Our target was a STAS/SEC14 domain-containing protein from Myxococcota, with this sequence: MPRSGVVEIDRPMPGVVTTRMTGHARAEHVEPIKRAVNQEIAAGRRPHVFHDWSDMTGYDSEARVAMADWYAKVRDHVASVNVLAKNRLVAMGVQVVALAVRADIHIFGDRAAFDAAYRRARSAAERQR

And here was our starting design, a 63-residue minibinder: SRRERIRRLERLLRVSRAWLRVFLALPTTTASGRRRRFILQARRIFRADVRKFARELREARAA

The two are predicted to dock like this:
Amino acid sequence: MPRSGVVEIDRPMPGVVTTRMTGHARAEHVEPIKRAVNQEIAAGRRPHVFHDWSDMTGYDSEARVAMADWYAKVRDHVASVNVLAKNRLVAMGVQVVALAVRADIHIFGDRAAFDAAYRRARSAAERQR
Amino acid sequence: SRRERIRRLERLLRVSRAWLRVFLALPTTTASGRRRRFILQARRIFRADVRKFARELREARAA
């Protein structure tokens, strides 16, 4: 069994959620992500979600299924979903989720493009509040 | 617990089967090469998920 990864969640401002995942993602890592995004939705917002998964090396199938199932339920309640992925298996998993949920999930291989999208989303969230 | 594990596996299997049906319903003969490859790969992934969870569920019930 691969060594379990680490997930870090932040809500730097209303309307923005960031996650950082390193190592191997398990189903338990999905729960704090769901909680942070669901909290923004419950507050009446449509958050921009930014997943810095550049250091994620793999994932359990349970984690992918859980993510797909959850995002299918909340896709109309988020303003954007953005993923930075460097590992090809991780990027493929994200693409499968995107297709499954028929959602515009923006997949970045380039940090500069991901960071630019993040800055634009923060500016948009600031104007809304 | 064994009962909690069985319920979790039942949910995973149900969800995986539902997604496999979605991907099986998507057309591949008129899709672009990139889209076709993604659909075919997604089918393979969810087929593997279904087989894995079905096997694990059988094992959990037999224990």
């Amino acid at each position: 069994m691969p060594r379990s990864g680490v997930v870090e969640i932040d809500r730097p401002m209303p309307g923005v959620v960031t996650t950082r995942m390193t190592g191997h993602a398990r189903a338990e890592h999905v729960e704090p992500i769901k909680r942070a995004v669901n909290q923004e939705i419950a507050a009446g917002r449509r958050p921009h979600v930014f997943h810095d998964w550049s250091d994620m090396t793999g994932y359990d199938s349970e984690a992918r299924v859980a993510m797909a199932d959850w995002y299918a339920k909340v896709r109309d309640h988020v303003a954007s979903v953005n993923v930075l992925a460097k590992n090809r298996l991780v990027a493929m998993g994200v693409q499968v989720v995107a297709l499954a949920v028929r959602a515009d999930i923006h997949i970045f291989g380039d940090r500069a493009a991901f960071d630019a999208a993040y800055r634009r989303a923060r500016s948009a969230a600031e104007r809304q509040r | 617990s064994r009962r909690e594990r069985i319920r979790r596996l039942e949910r995973l299997l149900r969800v995986s089967r539902a997604w496999l049906r979605v991907f099986l319903a998507l057309p591949t003969t008129t899709a672009s090469g990139r889209r076709r490859r993604f659909i075919l790969q997604a089918r393979r992934i969810f087929r593997a998920d279904v087989r894995k969870f079905a096997r694990e569920l059988r094992e959990a019930r037999a224990a």

The site was mostly helical. One stretch of the target, from Y59 to K73, mixed the charged E62, R64, D69 and K73 with the nonpolar V65 and A68. The other was largely hydrophobic, with M92, Q95, V96, L99, A100 and V101. The binder offered two helices joined by a loop, and at first it could not be placed reliably on the target. Believable as they may sound, all the structures and binding effects here were computed, not measured. Each variant was made from the best design so far, which we'll call the reference, and compared with it.

## Variant 1: positions 26 and 45

We began with L26→H in the binder's loop and I45→L in its second helix, neither with known contacts. Predicted affinity was about the same, so the starting design remained the reference. L45 rested against the target's R64 and V96, while H26 found no lasting partner. Those contacts brought the pair no net advantage.

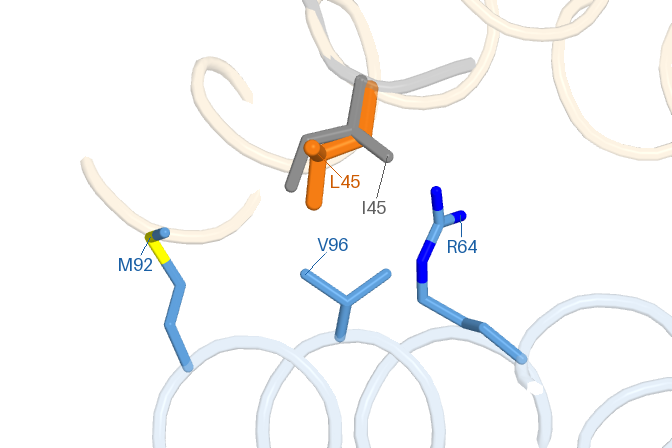
The binder's I45→L swap, with the old side chain in gray, the new one in orange and target residues R64, M92 and V96 in blue. In every panel, a dashed line is a polar contact in that particular model; the description keeps to bonds found in a majority of the models.

## Variant 2: positions 38 and 49

Next came F38→H and D49→E, both on the second helix of the still unplaced binder. Predicted affinity fell, and we kept neither. No dependable binding mode emerged, so contacts could not explain the loss.

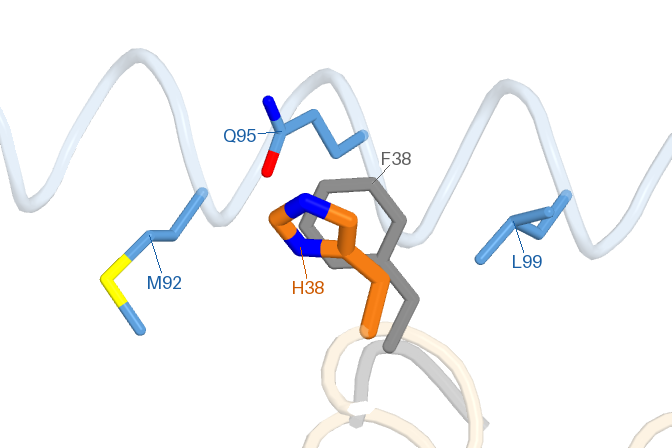
The F38→H swap beside target residues M92, Q95 and L99.

## Variant 3: positions 38 and 41

On the same helix, F38→Y added a hydroxyl to the ring and Q41→K added a positive charge. Predicted affinity hardly moved, and the reference stood. The binder's placement was as uncertain as before.

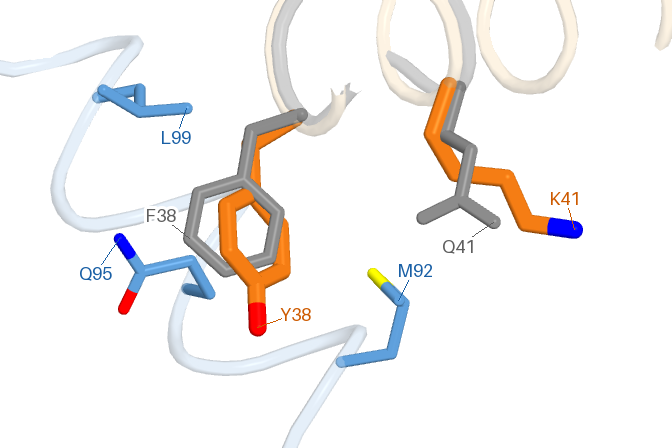
F38→Y and Q41→K, with the target's M92, Q95 and L99.

## Variant 4: positions 26 and 53

Here two hydrophobic binder residues became polar, through L26→E in the loop and F53→H in the second helix. Predicted affinity was lower, and both swaps were dropped. Losing nonpolar surface may have mattered, but we had no trustworthy complex to check.

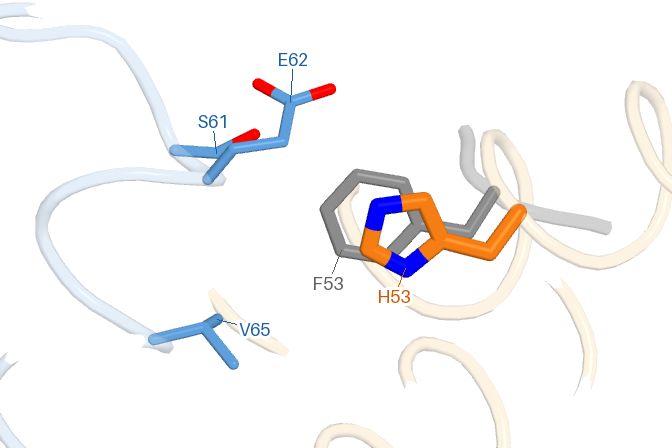
F53→H near the target's S61, E62 and V65.

## Variant 5: position 19

On the binder's first helix, W19→F exchanged a bulky indole, whose contacts were unknown, for a smaller ring. Predicted affinity rose sharply, and this variant became the reference. The binder now had a well-defined pose, with F19 against the target's A68, D69, A100 and V101, spanning both stretches of the site. Phenylalanine probably fitted between them more easily than tryptophan.

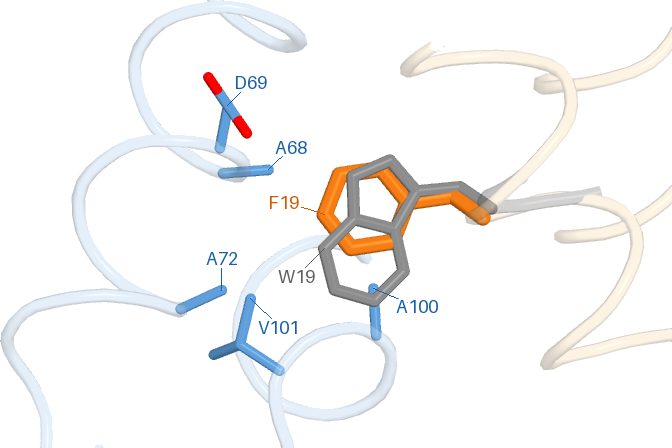
W19→F among target residues A68, D69, A72, A100 and V101.

## Variant 6: positions 15 and 53

With F19 in place, we tried V15→N and F53→H. The binder's V15 had touched the target's V65 and D69, and F53 had covered S61, E62 and V65. Predicted affinity decreased steeply, and the variant was discarded. It had no reliable pose. Both swaps put polar groups where the binder had met V65, so losing nonpolar cover there was a likely cause.

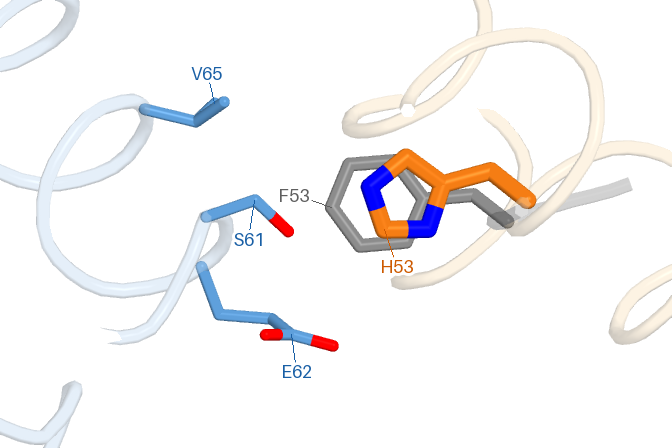
The F53→H swap, shown with target residues S61, E62 and V65.

## Variant 7: position 49

The binder's D49 formed a salt bridge with the target's R64, and D49→M replaced it with an uncharged side chain. Predicted affinity was far lower, so D49 stayed. The variant no longer settled convincingly on the site. Since this swap came alone, it suggested that pairing a negative charge with R64 helped anchor the binder.

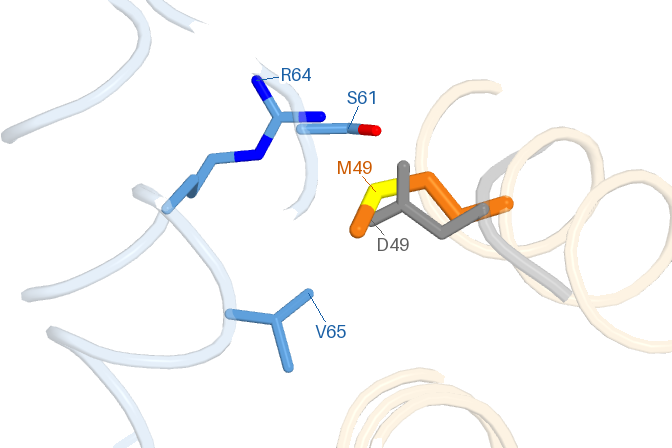
D49→M next to the target's S61, R64 and V65.

## Variant 8: positions 49 and 52

D49→S and K52→R changed the binder's salt-bridge partners for the target's R64 and E62, respectively. Predicted affinity fell a long way, and the reference held. Again the pose became uncertain. Arginine preserved the charge at 52, which made the missing carboxylate at 49 the likelier culprit.

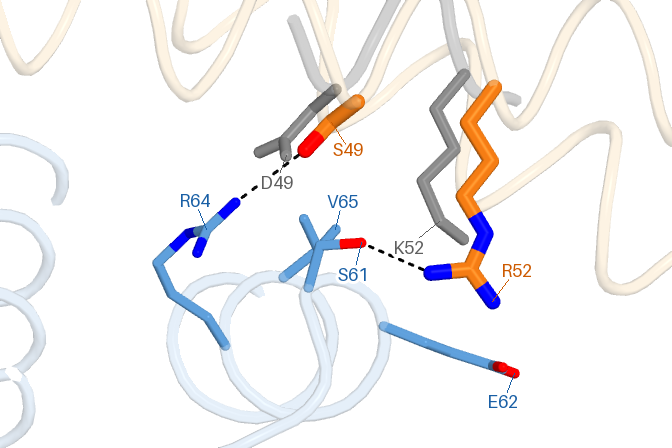
D49→S and K52→R alongside target residues S61, E62, R64 and V65.

## Variant 9: position 45

The binder's I45 only grazed the target's R64 and V96. With I45→M, predicted affinity increased, giving us a new reference. M45 made fuller contact with both, probably because its longer, unbranched chain could reach farther. Elsewhere, the binder's F23 and A42 settled onto V96, and its R8 gained a salt bridge to the target's E62.

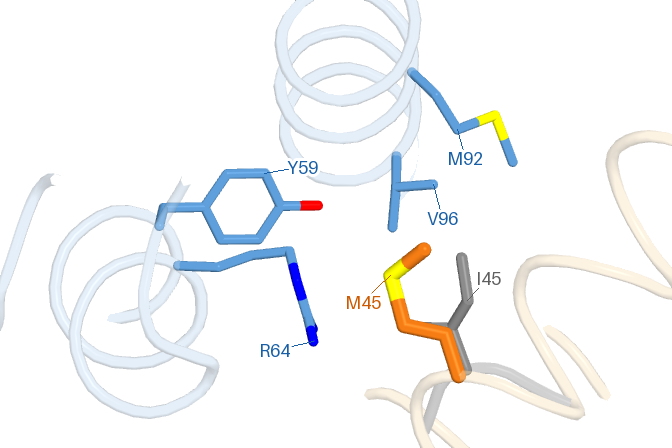
I45→M with the target's Y59, R64, M92 and V96.

## Variant 10: positions 8 and 19

R8→K altered that new partner of E62, while F19→W enlarged the ring lying on the target's A68, D69, A100 and V101. The result was much lower predicted affinity, and neither swap survived. K8 held no steady contact, W19 traded D69 for the target's A72, and the binder's L26 left the target's L99. That fitted the idea that tryptophan was too bulky, although the lost salt bridge could also have contributed.

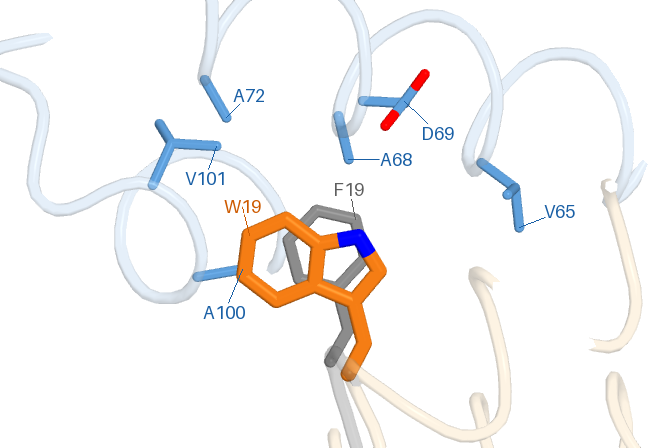
F19→W amid target residues V65, A68, D69, A72, A100 and V101.

## Variant 11: positions 19 and 38

Now two binder rings became aliphatic, through F19→V and F38→L. F19 had spanned the site around A68 and A100, and F38 had lain across the target's M92, Q95, V96 and L99. Predicted affinity was higher, and both swaps went forward.

V19 merely brushed A68 and A100, while L38 kept M92, Q95 and L99. The binder's K52 gained a hydrogen bond to the target's S61, and R8 lost its salt bridge. These contacts did not readily explain the gain; perhaps leucine suited its patch well enough to offset thinner packing at 19.

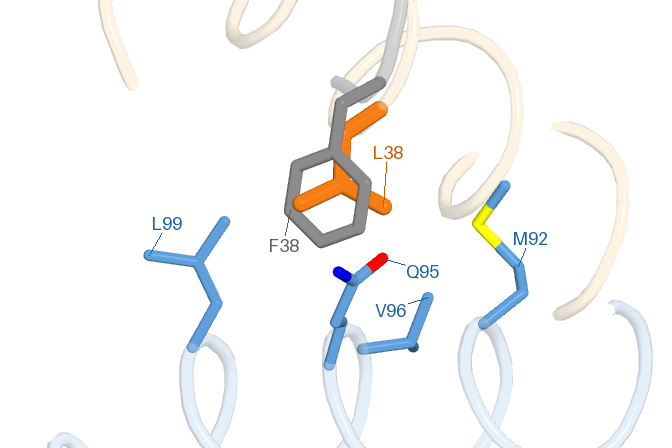
F38→L beside the target's M92, Q95, V96 and L99.

## Variant 12: positions 16 and 46

S16→H enlarged a binder residue that just reached the target's V65, and F46→S removed a ring from the target's R64 and V96. Predicted affinity fell heavily, so we kept the reference. No clear pose remained. Serine may have left a hydrophobic gap, or histidine may have crowded V65.

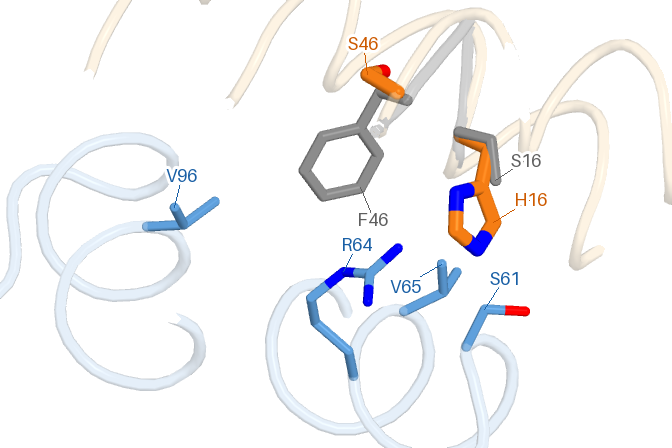
F46→S and S16→H, laid onto the reference's pose, with target residues S61, R64, V65 and V96.

## Variant 13: positions 23 and 53

F23→E and F53→R put charges in place of binder rings. F23 had contacted the target's V96, L99 and A100, and F53 its S61 and E62. We saw a large decrease in predicted affinity and retained neither swap. The binder could no longer be placed with confidence. A carboxylate on a hydrophobic patch was plausibly costly, though losing F53 may have hurt too.

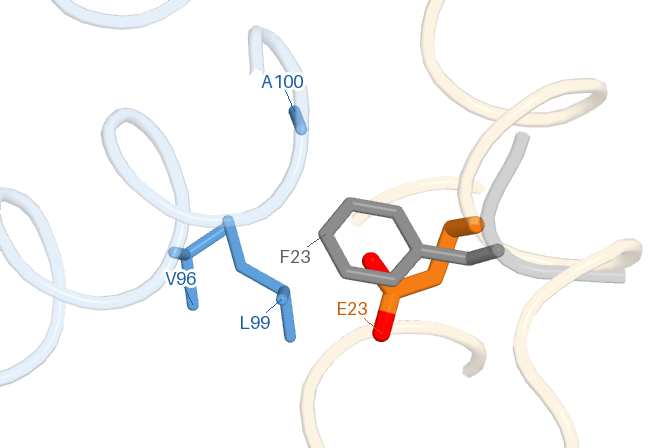
F23→E, superimposed on the reference's pose, with the target's V96, L99 and A100.

## Variant 14: positions 18 and 19

A18→G changed a binder residue with no regular target contact, and V19→F restored the ring where valine skimmed the target's A68 and A100. Predicted affinity rose, and this became the reference. F19 again engaged A68, D69, A100 and V101, while G18 had no partner. The binder's F53 picked up the target's V65, and F23 let go of V96. Fuller packing at 19 was the likely reason, though the swaps were not separated.

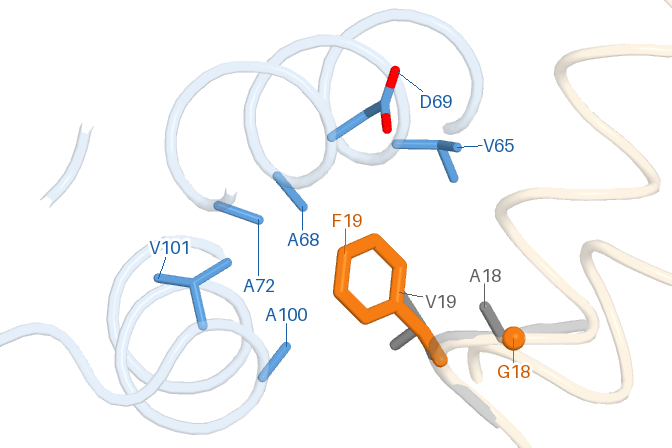
V19→F and A18→G, with target residues including A68, D69, A100 and V101.

## Variant 15: positions 11, 23 and 56

Three binder swaps came together: R11→K, F23→M and E56→K. Of the old residues, only F23 had steady contacts, with the target's L99 and A100. Predicted affinity increased, and all three were carried forward.

M23 kept those contacts, and the binder's F46 also reached A100. K56 formed a salt bridge with the target's E62, and K11 formed one with D69, though close to the target's positive K73. Better charge matching probably helped, but no single swap could take the credit.

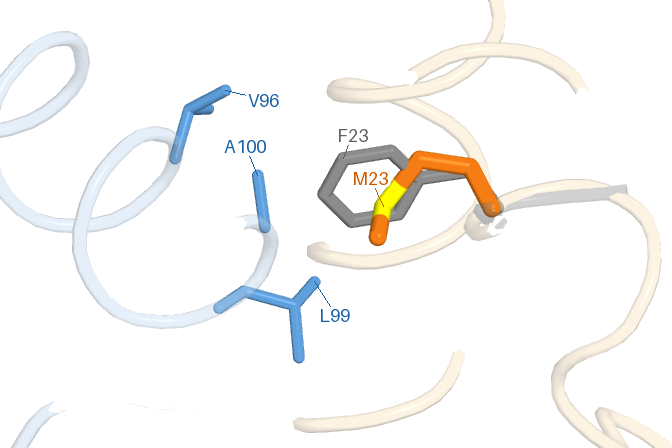
F23→M near target residues V96, L99 and A100.

## Variant 16: position 11

K11→W replaced the lysine that paired with the target's D69 and sat near its K73. Predicted affinity was essentially unchanged, and K11 stayed. W11 leaned on the target's A66 and D69, so new packing and relief from repulsion may have balanced the lost salt bridge.

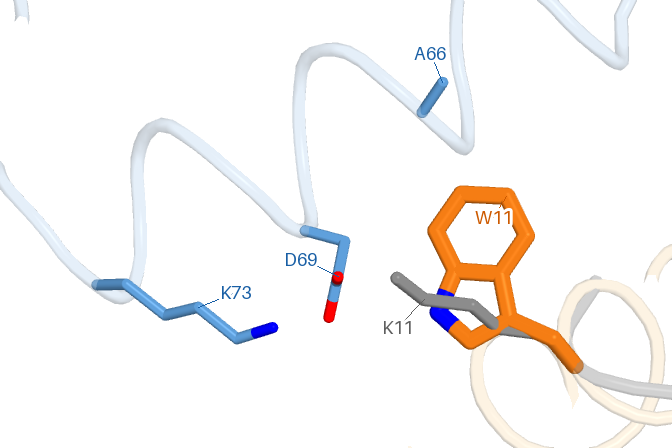
K11→W with the target's A66, D69 and K73.

## Variant 17: positions 49 and 52

D49→E lengthened the binder's partner for the target's R64, and K52→E reversed the charge of a residue bonded to the target's S61 and E62. Predicted affinity decreased, leaving the reference in place. E49 still bridged to R64 and also touched S61. But E52 scarcely reached S61, and both it and the binder's K56 were left without salt bridges to E62. Repulsion from E62 seemed the likeliest explanation.

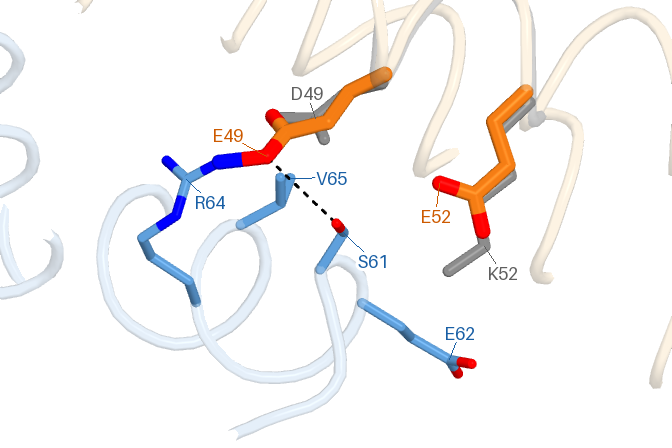
D49→E and K52→E beside the target's S61, E62, R64 and V65.

## Variant 18: positions 35 and 46

On the binder's second helix came R35→H and F46→P. R35 had lightly touched the target's L99, and F46 had rested on V96 and A100. Predicted affinity was lower, and the pair was set aside. H35 had no stable contact, and P46 only grazed V96. The binder's A42 lost V96 too, although M45 gained the target's G93. Proline probably cost hydrophobic packing and may have distorted the helix.

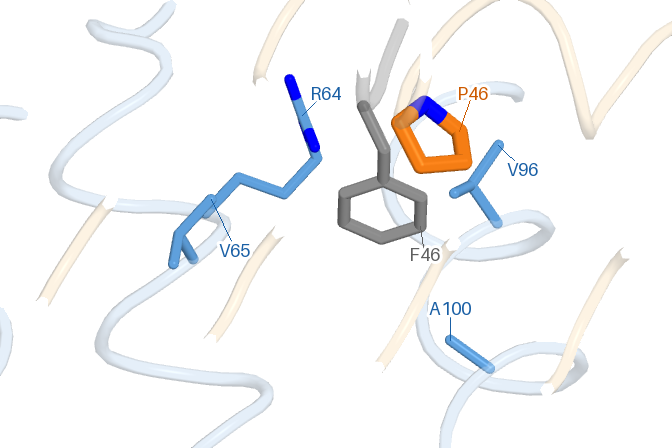
F46→P with target residues R64, V65, V96 and A100.

## Variant 19: positions 12, 38 and 51

This variant combined L12→N, L38→F and R51→E. The binder's L12 had lain against the target's E62 and V65, and L38 against Q95 and L99, while R51 had no consistent partner. Predicted affinity fell, and none was kept. N12 made only faint contact, E51 made no steady contact, and F38 added the target's M92 and V96. Thinner packing at 12 may have been responsible, though the result also fitted a preference for leucine at 38.

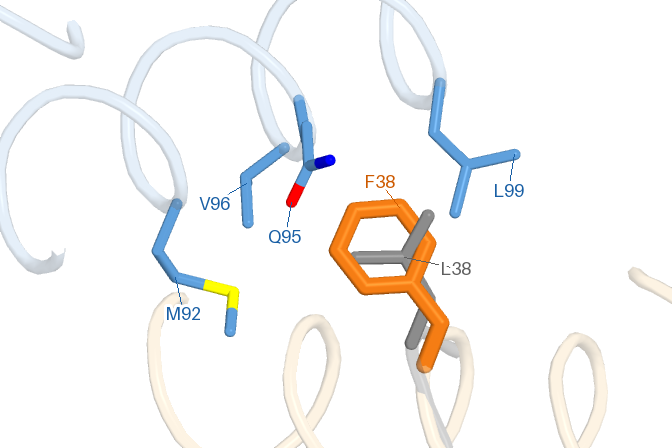
L38→F near the target's M92, Q95, V96 and L99.

## What this target wanted

The best design overall was variant 15, with this sequence: SRRERIRRLEKLLRVSRGFLRVMLALPTTTASGRRRRLILQARRMFRADVRKFARKLREARAA

It carried R11→K, A18→G, W19→F, F23→M, F38→L, I45→M and E56→K. Its predicted affinity was far higher than the starting design's, and its interface was modelled with confidence.

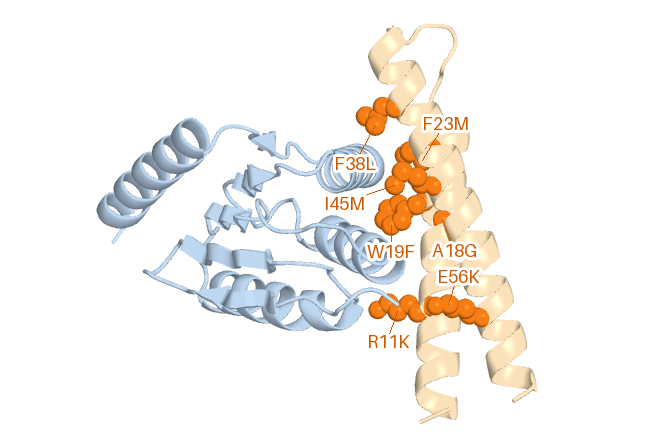
The whole final complex, with the target in pale blue, the binder in pale orange and side chains that differ from the start as orange spheres.

So what should you take away? The predictions favored a broad nonpolar face on the binder. Phenylalanine at 19 spanned the target's A68 and A100, and methionine at 45 reached its R64 and V96; these were the gains shown by single swaps. Around them, the binder's L12, V15 and F53 covered the target's V65, while M23, L26, L38, A42 and F46 lined the patch formed by the target's V96, L99 and A100.

The predictions also favored matching charges: an acid at binder position 49 for the target's R64, and lysines at 52 and 56 for its E62. Position 11 was more forgiving, accepting lysine or tryptophan.

What they disfavored was tryptophan at 19 and losing the acid at 49. On the less direct evidence of combined swaps, they also argued against an acid at 52, proline at 46, and polar or charged replacements in the nonpolar face.